# Designing an antibody Fv against an Hpt domain-containing protein

How should an antibody meet a surface that is both greasy and charged? This site on an Hpt domain-containing protein is largely helical, and it mixes methionines, leucines and aromatic rings with acidic and basic side chains. A binder must cover nonpolar surface without burying charges that have no partner.

Target sequence: MSACAIVRGQRGERAMSKQNVNGEPIHSLFADDPEMHELISYFVQELPDRARTVAELWRERNLEDLQRMAHQLKGACGGYGFTPVGVAAERLEDSLKSEADIDAIGEQVTQLIDLCRRVAA

Starting Fv: VH: EVQLVESGGGLVQPGGSLRLSCAASGFSIRYFAMHWVRQAPGKGLEWVGALENSGDTEYNSNLKSRFTISRDTSKNTVYLQMNSLRAEDTAVYYCARNPGMMPFGPFYYWGQGTLVTVSS VL: DIQMTQSPSSLSASVGDRVTITCRASESISKYLSWYQQKPGKAPKLLIYNANKLQSGVPSRFSGSGSGTDFTLTISSLQPEDFATYYCKQDLFVATTFGQGTKVEIK

Predicted complex (target, then binder):
Amino acid sequence: MSACAIVRGQRGERAMSKQNVNGEPIHSLFADDPEMHELISYFVQELPDRARTVAELWRERNLEDLQRMAHQLKGACGGYGFTPVGVAAERLEDSLKSEADIDAIGEQVTQLIDLCRRVAA
Amino acid sequence: EVQLVESGGGLVQPGGSLRLSCAASGFSIRYFAMHWVRQAPGKGLEWVGALENSGDTEYNSNLKSRFTISRDTSKNTVYLQMNSLRAEDTAVYYCARNPGMMPFGPFYYWGQGTLVTVSS
Amino acid sequence: DIQMTQSPSSLSASVGDRVTITCRASESISKYLSWYQQKPGKAPKLLIYNANKLQSGVPSRFSGSGSGTDFTLTISSLQPEDFATYYCKQDLFVATTFGQGTKVEIK
């Protein structure tokens, strides 16, 4: 899908503004599927706890487990229609695999956590 | 309601192969990770592996080369292909599912298991 | 791989006793630990998830505590139907691990 849930009600030219940074919810691409409603609700309730785990792994500089968590969040978030979160997780995983600069990894961790906290059913 | 039913167990000789099935109902397996867990007689639970909705697989490192997990979404069924079987593979094999869409977390749903006996 | 070590391997207790089972992870798993009960010939049954959350339908005499590497399952007043084997499992990753089990026998 060309538009992500973050900009769902504002199609057209993608603004580089602070959209979705301070509270705009992120909805699943599958939000309108009645069979998915309860599953998405469960996913949304659990994702902020996993964001907390990401923060803990980063604080401890446990990069190996951070990479594993990023990989698993990429699959889960992308596959269930939370594309912006999946993309952020993929970026973090790729940076960890390539041993990117630690400051870049830290920024990507912060972005992933912020997006995880804004998912909504 | 969610149900998982394993089948395909039985007696097989060492070196043989067997394919187990886990038929799911009450949900579509295309959206969930599916796990296999085994238990040798009188022993503890041992995770065998998982197939995630993405198509990714993970396996217990001790079993990786001999066991393969696959699925047929049109039949709503997950499979465990076991090759080069050994006596220590004798076990009840369960399939299990997480409560939600996360491929990690607790196993709430379990089948009743199917017995595989590897013996000459 | 994350190793899960349960203690004790078995125990005997009387109806009404407080029973405590411990589980130690080889590295921090945060709160991501579940406990299962298994009776002979049956599939395991989820009791507790996220270390301390009681699964629906599980009697309130069961409780869990801990975080990081050290976790405890407690049965506050053992009942005859609690005679079973109990397992912990780390829930941090898809590639998961069970503890070796603790058999609870009634004296």
């Amino acid at each position: 899908m060309s538009a992500c849930a973050i900009v769902r009600g504002q199609r057209g030219e993608r603004a580089m503004s602070k959209q979705n940074v301070n509270g705009e919810p992120i909805h699943s691409l599958f939000a309108d599927d009645p069979e998915m409603h309860e599953l998405i609700s469960y996913f949304v309730q659990e994702l902020p706890d996993r964001a907390r785990t990401v923060a803990e792994l980063w604080r401890e500089r446990n990069l190996e487990d951070l990479q594993r968590m990023a990989h698993q969040l990429k699959g889960a978030c992308g596959g269930y229609g939370f594309t912006p979160v999946g993309v952020a997780a993929e970026r973090l995983e790729d940076s960890l695999k390539s041993e990117a600069d630690i400051d870049a990894i830290g920024e990507q961790v912060t972005q992933l956590i912020d997006l995880c906290r804004r998912v909504a059913a | 309601e969610v149900q998982l039913v394993e089948s395909g167990g039985g007696l097989v000789q060492p070196g043989g192969s067997l394919r187990l099935s886990c038929a799911a109902s009450g949900f579509s397996i295309r959206y969930f990770a599916m796990h296999w867990v085994r238990q040798a007689p009188g022993k503890g639970l041992e995770w065998v592996g998982a197939l995630e909705n993405s198509g990714d697989t993970e396996y217990n490192s001790n079993l990786k080369s001999r066991f393969t997990i696959s699925r047929d979404t049109s039949k709503n069924t997950v499979y465990l292909q076991m090759n080069s079987l050994r006596a220590e593979d004798t076990a009840v094999y369960y399939c299990a599912r997480n409560p939600g869409m996360m491929p990690f977390g607790p196993f709430y749903y379990w089948g009743q298991g199917t017995l595989v006996t590897v013996s000459s | 791989d994350i190793q899960m070590t349960q203690s004790p391997s078995s125990l005997s207790a009387s109806v009404g006793d407080r029973v405590t089972i411990t589980c130690r992870a080889s590295e921090s798993i945060s709160k991501y630990l579940s406990w299962y009960q298994q009776k002979p010939g049956k599939a395991p049954k989820l009791l507790i998830y996220n270390a301390n959350k009681l699964q629906s339908g599980v009697p309130s005499r069961f409780s869990g505590s801990g975080s990081g590497t050290d976790f405890t399952l407690t049965i506050s007043s053992l009942q005859p139907e609690d005679f079973a084997t109990y397992y912990c499992k780390q829930d941090l990753f898809v590639a998961t691990t069970f503890g070796q089990g603790t058999k609870v026998e009634i004296k």

All structures and binding changes here are computed, not measured. Binder residues are marked VH or VL and numbered sequentially along each chain; the others belong to the target. Each variant is compared with the parent sequence, meaning the best design so far.

## VH N53L

Problem: True or false: compared with the parent sequence, VH N53L changes predicted binding very little.

Solution: True. In CDR-H2, asparagine rests against target Y80, while leucine reaches G79 as well. The extra nonpolar contact brings no clear advantage, and the parent sequence stays.

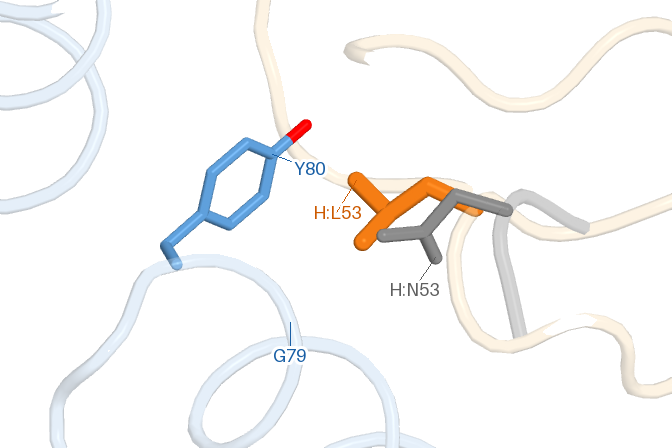
VH N53L beside target G79 and Y80, with the old side chain gray, the new one orange and target residues blue. Here and below, any dashes link polar atoms that lie close in one sampled model; the text follows the consensus of the predictions, so the two can differ.

## VH F104Y

Problem: Rate VH F104Y for its effect on predicted binding.

Solution: Beneficial, most likely. Either ring at this CDR-H3 position lies against target R50 and Q72. Elsewhere, VH M102 trades target L47 for Y42, and VL L92 gains a backbone hydrogen bond to Q72. Tyrosine may suit the polar surroundings, although its hydroxyl shows no hydrogen bond to the target. The replacement is carried forward.

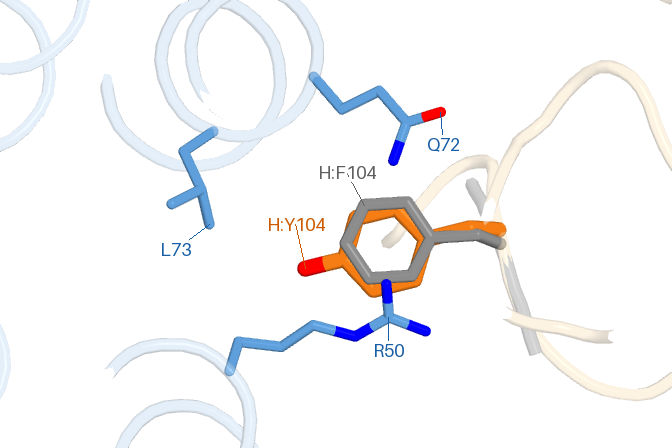
VH F104Y with target R50, Q72 and L73.

## VH F32Y + VH N98T + VL L92I

Problem: True or false: VH F32Y + VH N98T + VL L92I would boost predicted affinity.

Solution: False; modelled affinity goes down. In CDR-L3, VL I92 keeps the backbone hydrogen bond to target R50 but loses leucine's backbone bond to Q72 and its contact with M69. VH 32 in CDR-H1 still meets L39, and VH 98 in CDR-H3 has no lasting target contact either way. The lost contacts may matter, but no replacement is isolated. None is kept.

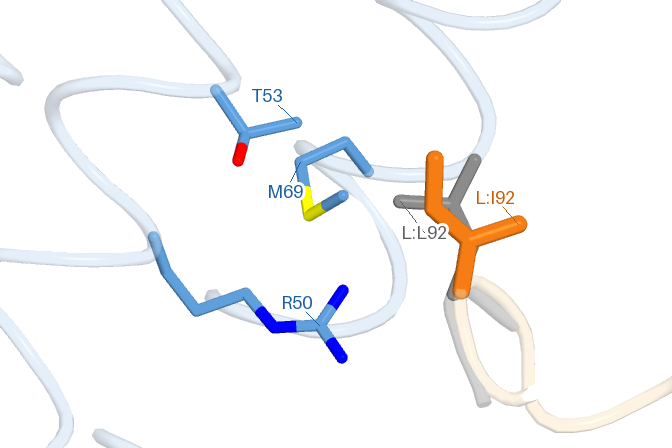
VL L92I with target R50, T53 and M69.

## VH N53F + VH M102E + VL L92I

Problem: True or false: VH N53F + VH M102E + VL L92I leaves predicted binding nearly unchanged.

Solution: False; predicted binding improves. In CDR-H3, VH M102 lies against target Y42, F43 and E46, whereas glutamate touches Y42 and Y80 and hydrogen-bonds to Y80. VH 53 moves its contact from Y80 to G79, where the absence of a side chain may leave room for a ring. VL I92 preserves leucine's contacts this time. The new hydrogen bond plausibly helps, but credit belongs to the set, and all three enter the parent sequence.

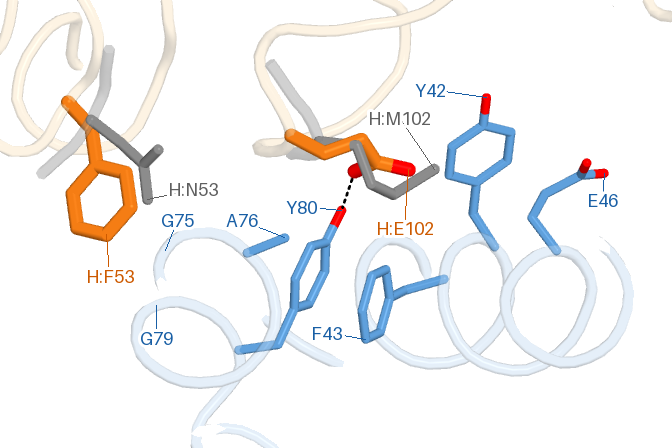
VH M102E + VH N53F with target Y42, F43, E46, G79 and Y80.

## VH S28T + VH F32Y + VH P106Y

Problem: Rate VH S28T + VH F32Y + VH P106Y for its effect on modelled binding.

Solution: Neutral, most likely. VH 28 in CDR-H1 makes no stable contact, VH 32 stays on target L39, and VH 106 in CDR-H3 gives up a glancing touch with Y42. VH Y31 gains contacts with E35 and M36, and VL F93 with M69, while VL N50 loses a hydrogen bond to E46. These changes may cancel. The parent sequence stands.

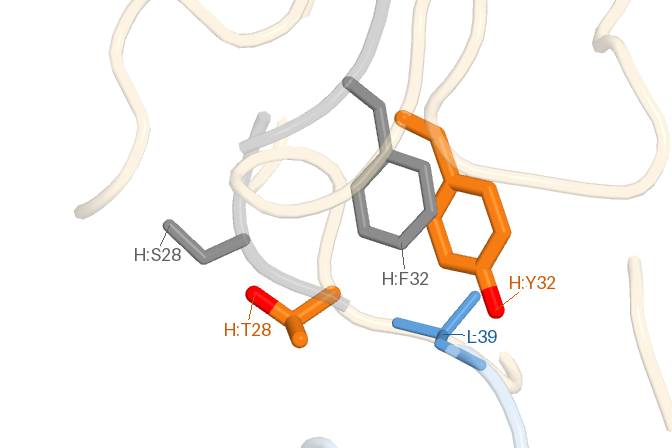
VH F32Y + VH S28T with target L39.

## VH F32Y + VH P103A + VH Y108I

Problem: True or false: VH F32Y + VH P103A + VH Y108I would raise computed affinity.

Solution: True, computed affinity goes up. VH 32 again keeps target L39, and neither CDR-H3 position, 103 or 108, holds a target contact before or after. VH Y31 gains M36 and VL F93 gains M69, while VH E102 loses Y42. The contacts do not readily explain the gain; removing a proline might let the loop settle differently. All three replacements are carried forward.

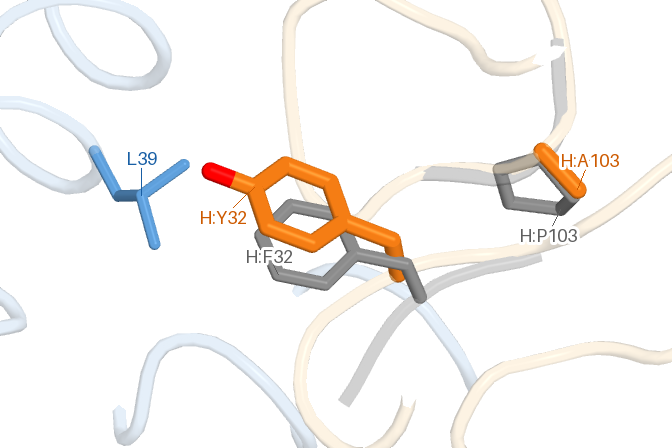
VH F32Y + VH P103A with target L39.

## VH Y104F

Problem: True or false: VH Y104F changes predicted binding very little.

Solution: True. Both rings cover target R50, Q72 and A76. The hydroxyl appears dispensable here, so tyrosine's earlier advantage may depend on the surrounding sequence. The parent sequence keeps tyrosine.

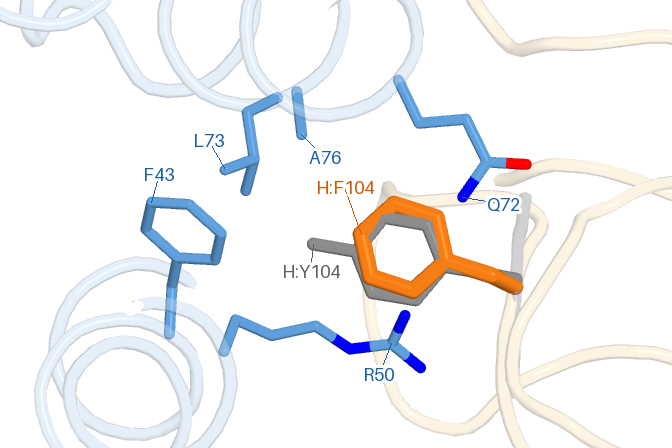
VH Y104F with target R50, Q72 and A76.

## VH Y32W + VH F53S + VH Y104E

Problem: Rate VH Y32W + VH F53S + VH Y104E for its effect on predicted binding.

Solution: Harmful, most likely, and by a large margin. VH E104 keeps target Q72 but loses R50 and A76, and VH S53 lets go of G79. VL Y32 loses packing against D49 and R50, and VL D91 its backbone bond to R50. VH W32 adds E38, and salt bridges join VH E102 to R50 and VL K53 to D49, but these apparently cannot offset the lost packing. The variant is dropped.

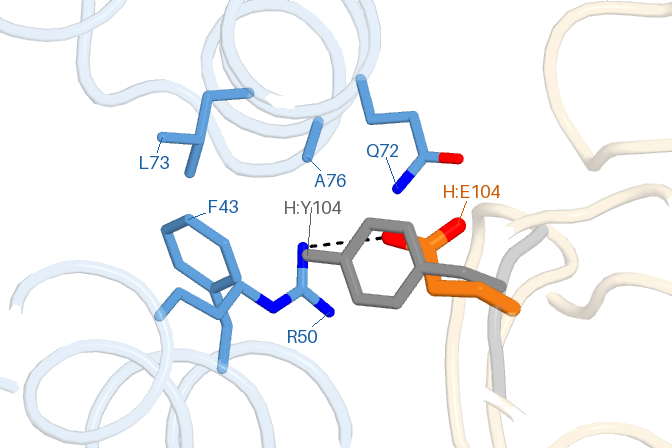
VH Y104E with target R50, Q72 and A76.

## VH Y104N + VL E27R + VL D91E

Problem: True or false: VH Y104N + VL E27R + VL D91E would boost modelled affinity.

Solution: False; predicted affinity falls. VH N104 only grazes target R50 and Q72 and leaves A76. VL 32, 91 and 92 all lose hydrogen bonds with R50. In CDR-L1, VL R27 turns a like-charge pairing with D65 into a salt bridge, but approaches the positive R68. Loosening around R50 is a plausible cause, and the parent sequence is retained.

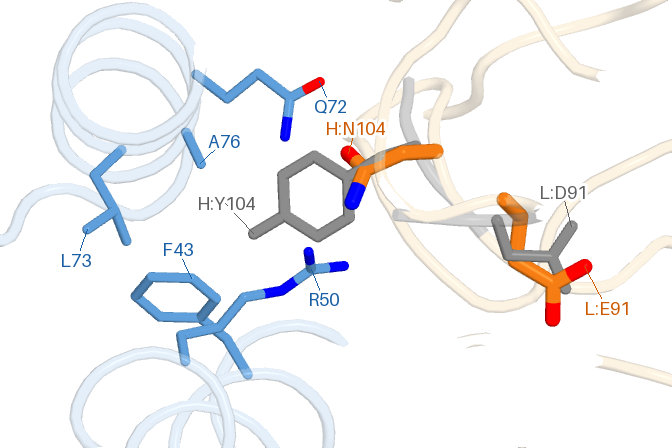
VH Y104N + VL D91E with target R50, Q72 and A76.

## VL D91E

Problem: True or false: VL D91E makes little difference to computed binding.

Solution: True. The longer acid in CDR-L3 keeps the backbone hydrogen bond to target R50, though VL Y32 loses packing against D49. This suggests that the preceding setback involves the other replacements. Aspartate stays.

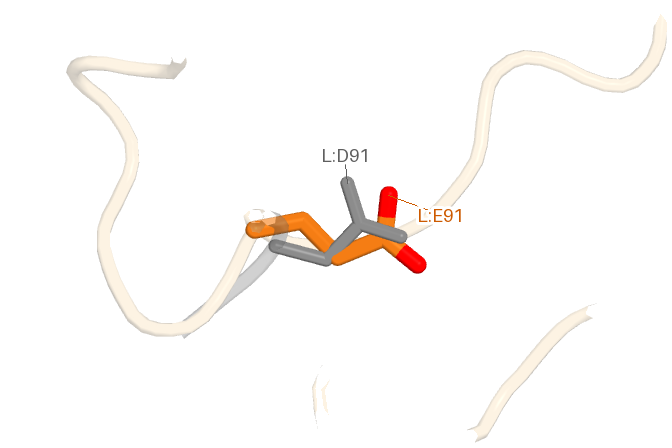
VL D91E, with no target residue near enough to be drawn.

## VH M101R

Problem: Rate VH M101R for its effect on predicted binding.

Solution: Neutral, most likely. In CDR-H3, methionine covers target M36, L39, G79 and Y80, with a backbone hydrogen bond to Y80. Arginine keeps all but L39 and adds a hydrogen bond to the G79 backbone, its long stem probably standing in for methionine. Elsewhere, VL K31 gains a salt bridge with E46, while some VH packing against M36, L39 and Y42 disappears. Methionine stays.

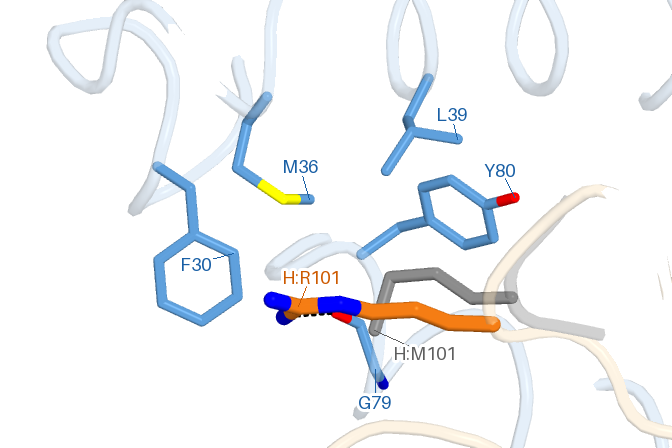
VH M101R with target M36, L39, G79 and Y80.

## VL F93Y

Problem: True or false: VL F93Y would increase predicted affinity.

Solution: False; predicted affinity goes down. This CDR-L3 phenylalanine lies across target D65, R68, M69 and Q72, and tyrosine loses M69. The hydroxyl may displace the ring from that nonpolar side chain. Phenylalanine is retained.

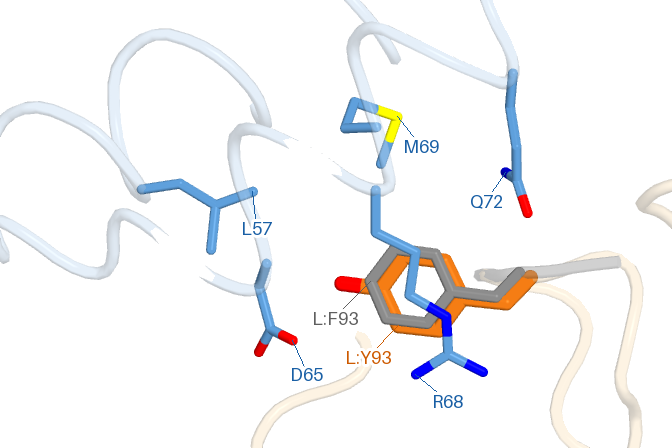
VL F93Y with target D65, R68, M69 and Q72.

## VH R30E + VH Y104K + VL F93I

Problem: True or false: VH R30E + VH Y104K + VL F93I changes modelled binding very little.

Solution: False; modelled binding deteriorates. VH K104 keeps only the packing against target Q72 and puts positive charge near R50. VL I93 touches only R68, and VH 30 in CDR-H1 has no stable contact in either form. The binder shifts, with VH E102 leaving Y80 for A76 and a salt bridge to R50. Losing both rings probably contributes, though the effects cannot be separated. The variant is set aside.

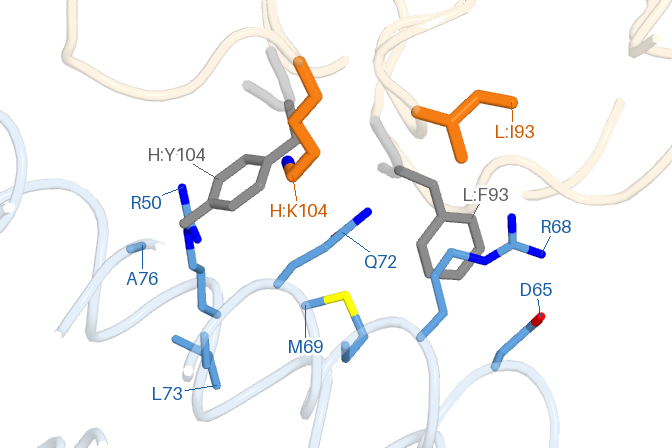
VH Y104K + VL F93I with target R50, R68, M69 and Q72.

## VL D91S

Problem: Rate VL D91S for its effect on computed binding.

Solution: Neutral, most likely. Serine keeps the hydrogen bond to target R50, which uses the backbone and so presumably needs no acidic side chain. VH Y31 gains packing against E35, and VL Y32 loses it against D49. The parent sequence is unchanged.

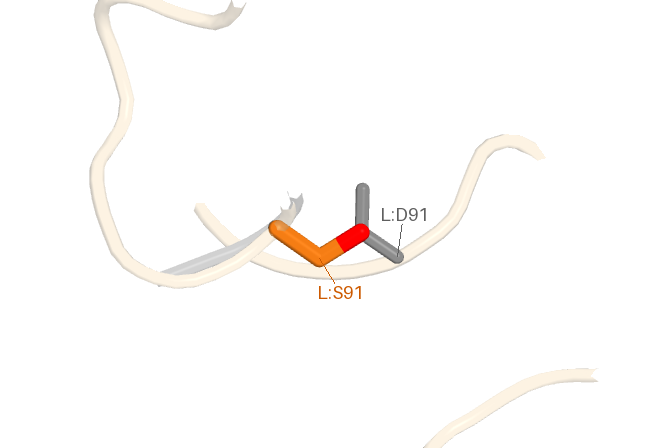
VL D91S, with no target residue near enough to be drawn.

## The resulting design

The best design is VH F32Y + VH N53F + VH M102E + VH P103A + VH F104Y + VH Y108I + VL L92I. It is predicted to bind far better than the starting Fv, and its interface is modelled with confidence.

Final Fv: VH: EVQLVESGGGLVQPGGSLRLSCAASGFSIRYYAMHWVRQAPGKGLEWVGALEFSGDTEYNSNLKSRFTISRDTSKNTVYLQMNSLRAEDTAVYYCARNPGMEAYGPFIYWGQGTLVTVSS VL: DIQMTQSPSSLSASVGDRVTITCRASESISKYLSWYQQKPGKAPKLLIYNANKLQSGVPSRFSGSGSGTDFTLTISSLQPEDFATYYCKQDIFVATTFGQGTKVEIK

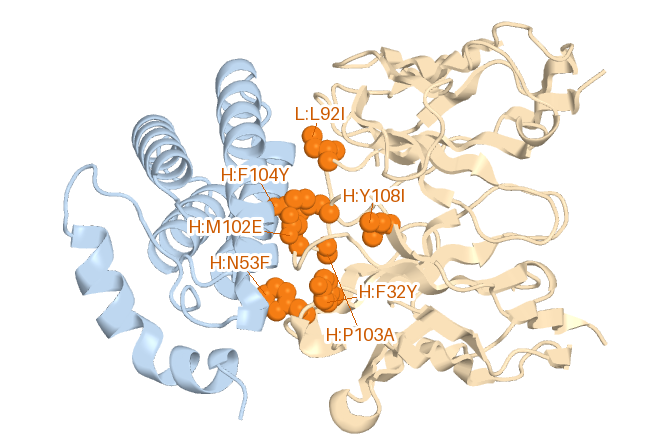
The whole final complex, with the target pale blue, the binder pale orange and side chains that differ from the start as orange spheres.

## What this target wants

The predictions favor an aromatic ring, tyrosine or phenylalanine, at VH 104 against target R50, Q72 and A76, and phenylalanine at VL 93 reaching M69. Around them, VL Y32 engages D49, R50 and T53, while the backbone of VL 91, 92 and 94 hydrogen-bonds to R50 or Q72. VL 91 tolerates aspartate, glutamate or serine.

Near target G79 and Y80, a long side chain at VH 101, methionine or arginine, fits the models. VH F53 and a hydrogen-bonding VH E102 are favored as a set with VL I92. VH Y32, A103 and I108 are likewise supported only as a group.

The predictions argue against tyrosine at VL 93, and against combinations that replace the VH 104 ring with a charged or small polar side chain. Each such combination gains a salt bridge yet loses predicted affinity, so preserving aromatic packing and the hydrogen bonds around R50 appears to come first.